# Designing a minibinder against the TNase-like domain of Drosophila SND1

The target is the TNase-like domain of Staphylococcal nuclease domain-containing protein 1 (SND1) from Drosophila melanogaster.

Target sequence: NPVKAIIEHVRDGSTVRAFLLPDFHYITLMISGIRCPGVKLDADGKPDLSVKVPFADEARYYVETRLLQRDVEIRLESVNNSNFIGTILYPKGNIAESLLREGLAKCVDWSMAVMKTGTDKLRAAERFAKEKRLRQWQD

Starting binder sequence: MFREILAELERDGVEVSEKSREALRNGTPKEALKALVSSPELYKRYRRFMRRKRDKRLGKYLEKFEVD

All structures and outcomes here are computed predictions about the interface, not laboratory measurements.

Trial 1. Problem: The starting design is the current lead. What does L33Y, in the binder's third helix, do to it? Solution: Predicted binding is about the same, so the lead stays. Leucine rests against target F19 and Y26. Tyrosine keeps both, and its hydroxyl allows a hydrogen bond to target E8. Elsewhere, binder R51 loses its links to target Q69 and D71, so gains and losses may cancel.

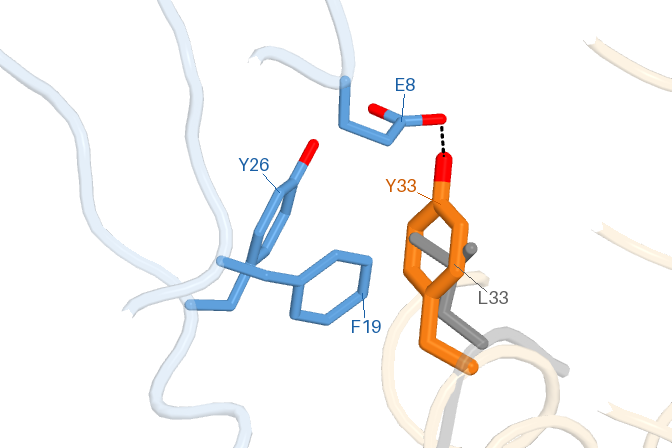
L33Y beside target E8, F19 and Y26, with the old side chain in gray, the new one in orange and target residues in blue. Dashes in these pictures mark polar contacts in a single prediction; the text follows the consensus of the predictions, so the two can differ.

Trial 2. Problem: How does V67A, in the binder's C-terminal loop, affect binding? Solution: The replacement is predicted to be harmless but is not kept. Neither valine nor the smaller alanine has a lasting contact with the target. Binder R51 again lets go of target Q69 and D71, which suggests that these links contribute little.

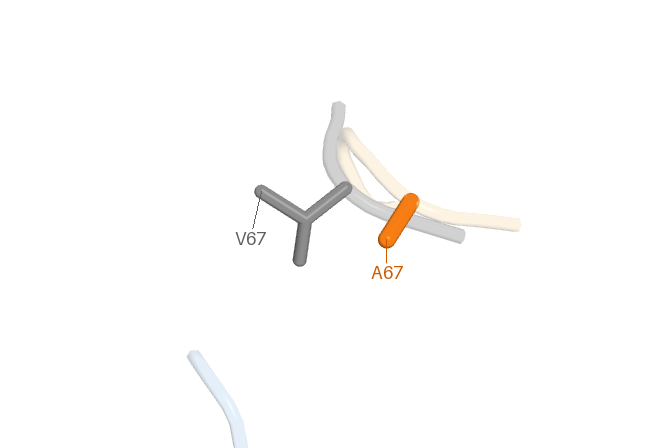
V67A, with no target residue near enough to be drawn.

Trial 3. Problem: V37L enlarges a hydrophobic side chain in the binder's third helix. What follows? Solution: Binding is expected to be essentially unchanged, and valine stays. Valine touches target F19 and F24, whereas leucine touches only F24. The hydrogen bond from binder Y46 to target E8 also disappears without evident cost.

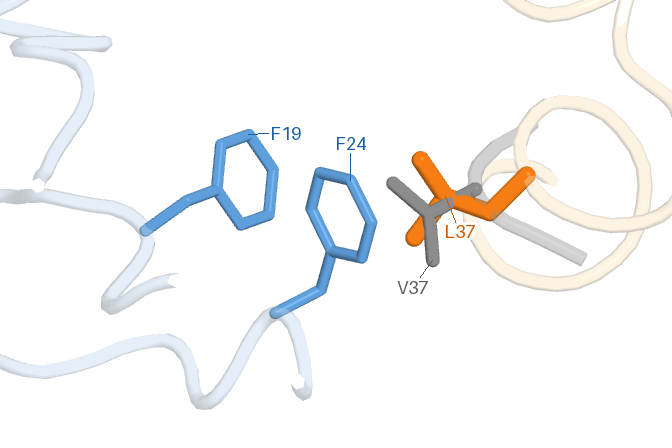
V37L next to target F19 and F24.

Trial 4. Problem: What happens when M50E puts a negative charge in the binder's fourth helix? Solution: Predicted binding hardly moves, and the current lead is retained. Glutamate lies against target Q69 just as methionine does. Both are long and flexible, and a polar neighbour such as glutamine can plausibly accommodate either.

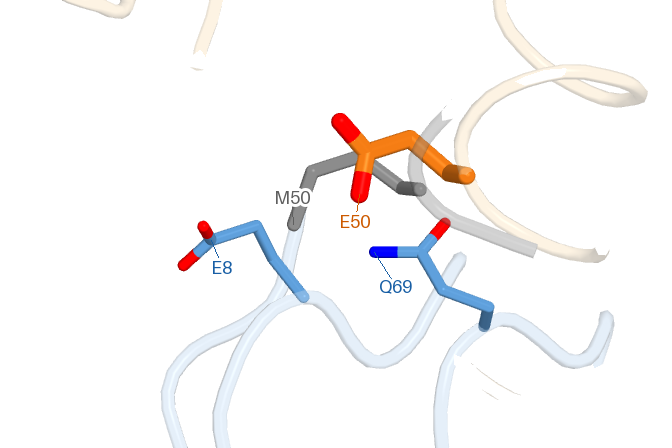
M50E with target E8 and Q69.

Trial 5. Problem: How does the binder fare with V37M in its third helix? Solution: It is expected to be a far weaker binder and is set aside. Valine sits against target F19 and F24, but the methionine variant cannot be placed reliably, so there are no new contacts to compare. Since leucine is tolerated, this aromatic patch may prefer a compact, branched side chain to a longer, flexible one.

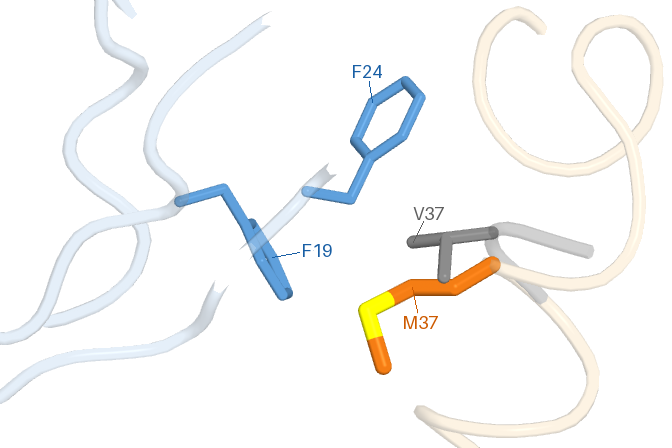
V37M near target F19 and F24.

Trial 6. Problem: K30E/L33Y/A35H/E63D alters the binder's third helix and terminal loop. What is the net effect? Solution: The set is predicted to be harmless, with no benefit, and is not adopted. Binder positions 30 and 35 have no stable target partner before or after, while Y33 adds target E8 to leucine's contacts. Although shorter than glutamate, binder D63 preserves the salt bridges to target R66 and K92 and the backbone hydrogen bonds to T65 and R70. Either acid seems to suit this basic patch.

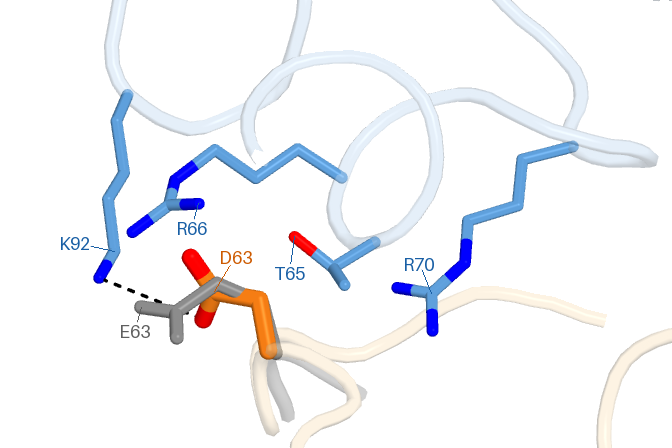
E63D among target T65, R66, R70 and K92.

Trial 7. Problem: What comes of L33Y/A35H/Y61P/K64D, also spread over the third helix and terminal loop? Solution: The combination is predicted to improve binding and becomes the current lead. The binder settles into a different position, with Y33 against target F19 and F24 in place of leucine's F19 and Y26. Binder Y43 gains a hydrogen bond to target D71, binder R47 gains one to target Q69, and binder Y46 meets target F24. Proline at binder position 61 gives up tyrosine's contact with target Y61, and binder positions 35 and 64 still have no steady partner. L33Y and A35H also appear in the neutral trial 6, hinting that the loop replacements matter, but none is isolated.

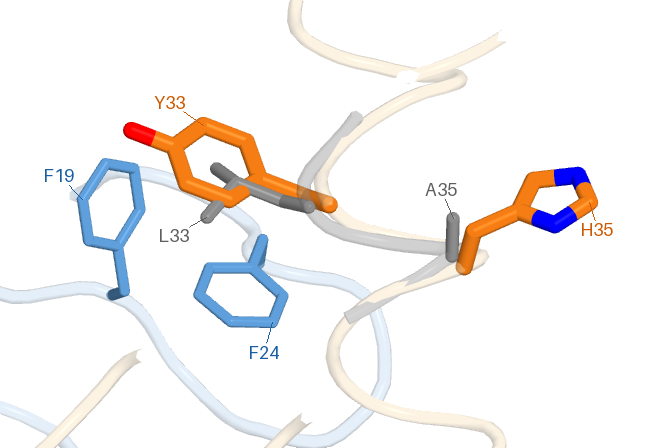
L33Y and A35H with target F19 and F24, the old binder overlaid on the new pose.

Trial 8. Problem: How does I5L/K19A/Y33L/V67A, spanning the first three helices and the terminal loop, compare with the current lead? Solution: Predicted binding is weaker, so the set is dropped. Binder positions 5 and 19 hold no steady target contact in either form. Binder L33 keeps target F19 but loses F24, and binder A67 loses valine's contact with target K92. The contacts just gained by binder Y43, Y46 and R47 also vanish. Tyrosine 33 may support the binder's new position, though the other replacements could share the blame.

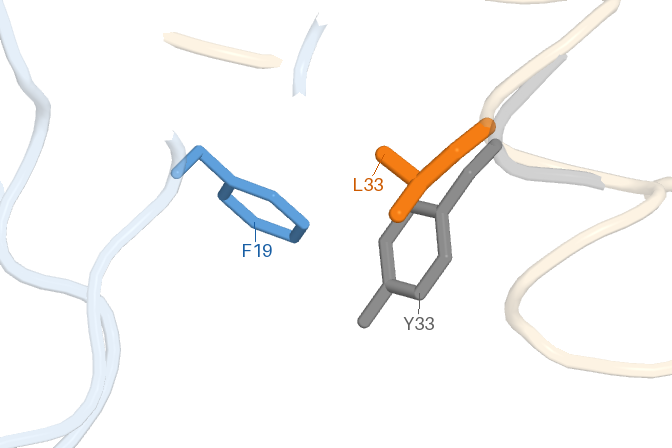
Y33L beside target F19, the old binder overlaid on the new pose.

Trial 9. Problem: What is the effect of L62Y in the binder's terminal loop? Solution: This variant is expected to be a stronger binder and takes over as the current lead. Leucine leans on target R66 and R70, while tyrosine both lies along R70 and hydrogen-bonds to it. An aromatic ring with a polar tip is a natural partner for arginine, although the contacts alone do not establish why the prediction improves.

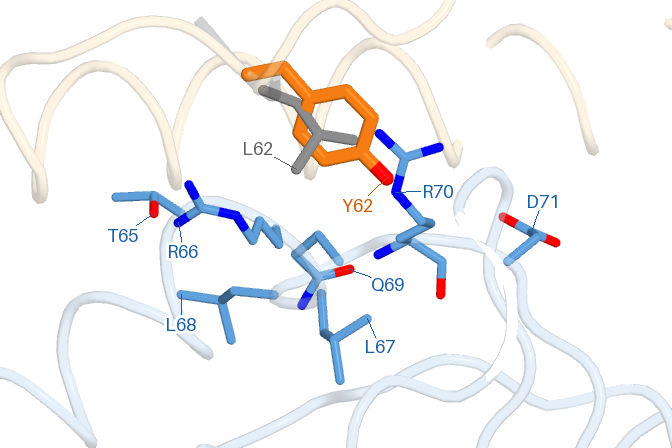
L62Y beside the target stretch from T65 to D71, including R70.

Trial 10. Problem: R54Q puts a neutral, polar side chain in the binder's fourth helix. How does binding respond? Solution: The replacement is predicted to impair binding severely and is rejected. Arginine reaches across target L68 and Q69 and hydrogen-bonds to the L68 backbone. With glutamine, no dependable bound arrangement emerges. Arginine's reach and its charged, hydrogen-donating tip may be needed to hold this stretch of backbone.

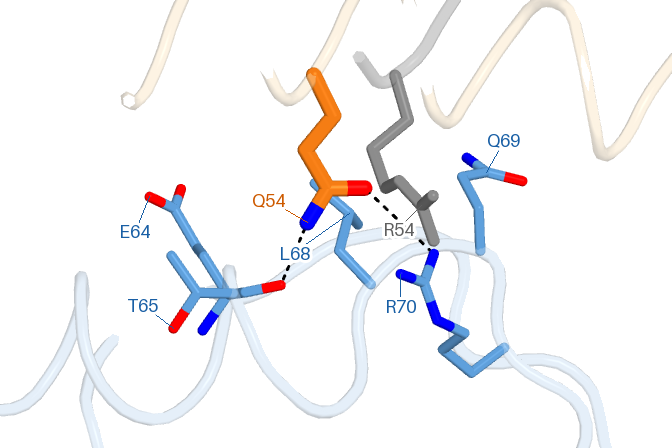
R54Q with target E64, T65, L68, Q69 and R70.

Trial 11. Problem: What does Y62P do in the binder's terminal loop? Solution: Predicted binding is about level, and tyrosine stays. Proline trades tyrosine's interactions with target R70 for contact with target T65 and R66. Binder D64 gains a salt bridge to target R66, while binder E63 loses its backbone hydrogen bond to target T65. Tyrosine's hydrogen bond thus appears dispensable, perhaps because the loop has another equally useful arrangement.

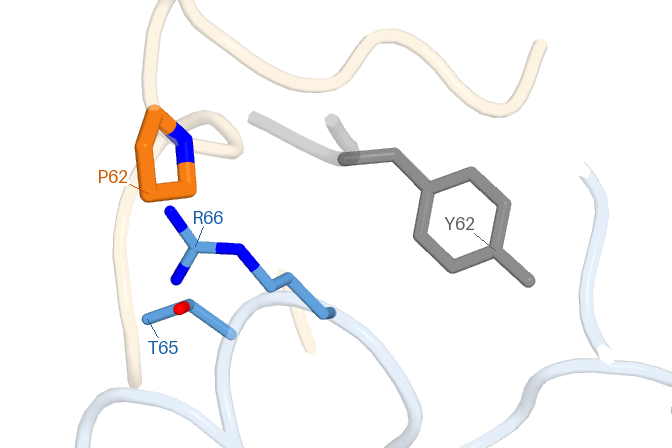
Y62P near target T65 and R66, the old binder overlaid on the new pose.

Trial 12. Problem: F65E exchanges an aromatic ring for an acid in the binder's terminal loop. What results? Solution: Predicted binding is slightly stronger, making this the current lead. Phenylalanine nestles among target R66, R70, Y90, P91 and K92, whereas glutamate has no lasting partner. Binder R54 gains a hydrogen bond to the backbone of target T65, and binder L58 regains contact with that residue, although binder E63 loses its salt bridge to target R66. The small benefit may come from a better-seated fourth helix or from general attraction to a basic surface.

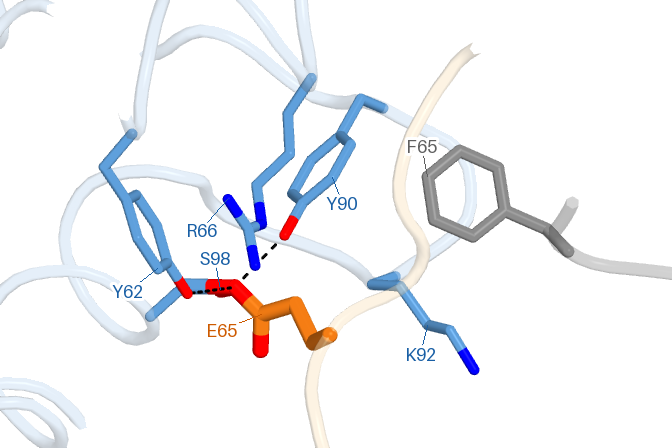
F65E with target Y62, R66, Y90, K92 and S98, the old binder overlaid on the new pose.

Trial 13. Problem: How does H35S/E63K/D64Y/E65L, mostly in the terminal loop, turn out? Solution: It is predicted to be very harmful and is discarded. Binder position 35 still lacks a steady partner. Binder K63 loses glutamate's hold on target T65 and R66, and binder Y64 only grazes target T65, where aspartate touches target K92. Binder L65 picks up target R66 and R70, but binder R54 loses its hydrogen bond to the target L68 backbone. Stripping the acidic run from a loop that faces basic residues is a plausible cause, though no single replacement can be blamed.

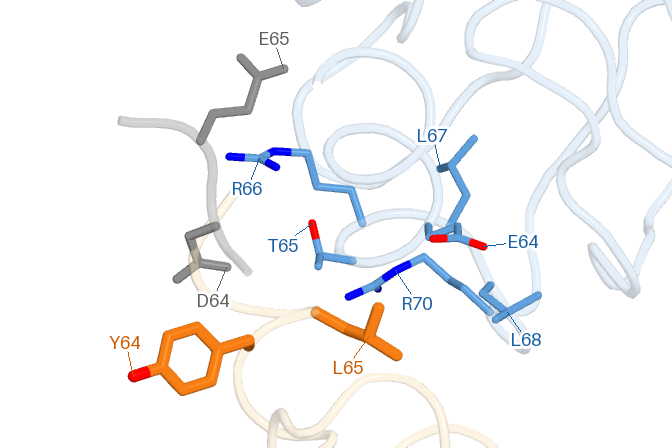
E65L and D64Y near target E64 through L68 and R70, the old binder overlaid on the new pose.

Trial 14. Problem: What about E65W alone, in the same loop? Solution: Predicted binding is much weaker, so glutamate remains. Tryptophan touches target T65, where glutamate has no stable contact, but the binder shifts. Binder V37 leaves target P22, and binder Y43 and R47 lose hydrogen bonds to target D71 and Q69, respectively. The large ring may win a local contact at the helices' expense, a cost that would be much milder for the smaller phenylalanine.

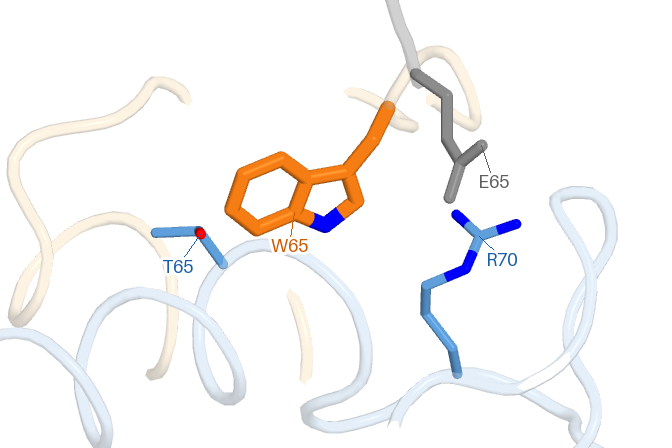
E65W with target T65 and R70, the old binder overlaid on the new pose.

Trial 15. Problem: How does R54W, in the binder's fourth helix, perform? Solution: The variant is expected to be a far weaker binder, and arginine is kept. In the current lead, R54 hydrogen-bonds to the backbone of target E64, T65 and L68. The tryptophan variant yields no trustworthy complex to inspect. Together with R54Q, this suggests that neither bulk nor polarity substitutes for a guanidinium group able to engage several backbone carbonyls.

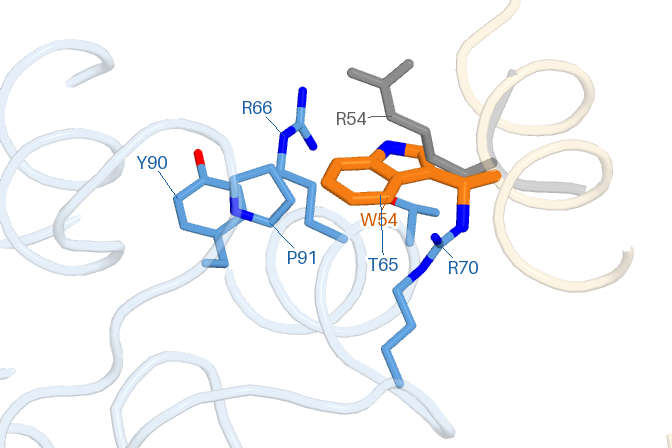
R54W with target T65, R66, R70, Y90 and P91, the old binder overlaid on the new pose.

Trial 16. Problem: What is the outcome of S20A/Y33L/Y62A/E65F, in the second helix, third helix and terminal loop? Solution: The set is predicted to impair binding and is not carried forward. Binder position 20 has no steady target contact either way, and binder L33 loses target F24. Binder A62 merely brushes target T65 and R66, where tyrosine hydrogen-bonds to the backbone of target L68, Q69 and R70. Unlike glutamate, binder F65 reaches target R66, Y90, P91 and K92. As in trial 8, binder Y43 and Y46 lose their links to target D71 and F24, pointing to the shared Y33L without isolating it.

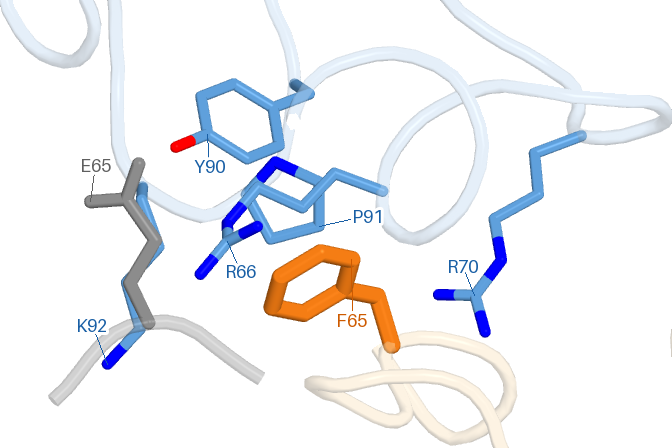
E65F among target R66, R70, Y90, P91 and K92, the old binder overlaid on the new pose.

The best design is the lead from trial 12. It carries L33Y/A35H/Y61P/L62Y/K64D/F65E and is expected to be a far stronger binder than the start, with a confidently modelled interface.

Final binder sequence: MFREILAELERDGVEVSEKSREALRNGTPKEAYKHLVSSPELYKRYRRFMRRKRDKRLGKPYEDEEVD

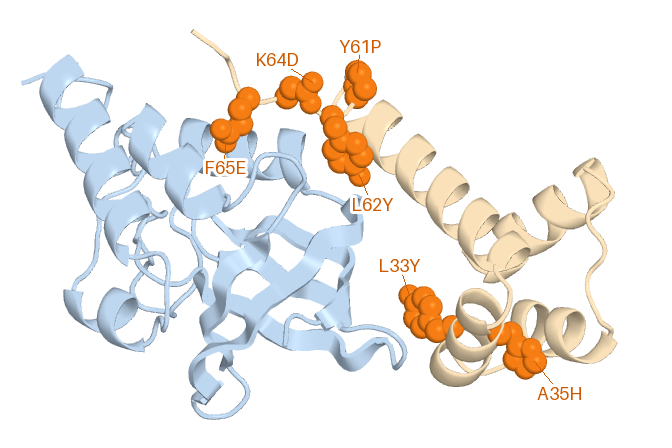
The whole final complex, with the target in pale blue, the binder in pale orange and side chains that differ from the start as orange spheres.

The predictions favor a binder with arginine at position 54, bonding to the backbone of target E64, T65 and L68. They favor covering the hydrophobic patch of target F19, P22 and F24 with a branched side chain at binder position 37 and, less certainly, tyrosine at 33. Binder Y43 and R47 supply polar contacts around target Q69 and D71, and binder Y46 covers target I6 and F24, though none of these is varied.

In the binder's terminal loop, which faces target R66, R70 and K92, the predictions favor tyrosine or proline at position 62 and appear to favor acidic residues at 63 to 65. They argue against methionine at binder position 37, glutamine or tryptophan at 54, and tryptophan at 65, where an added loop contact comes with lost contacts along the helices.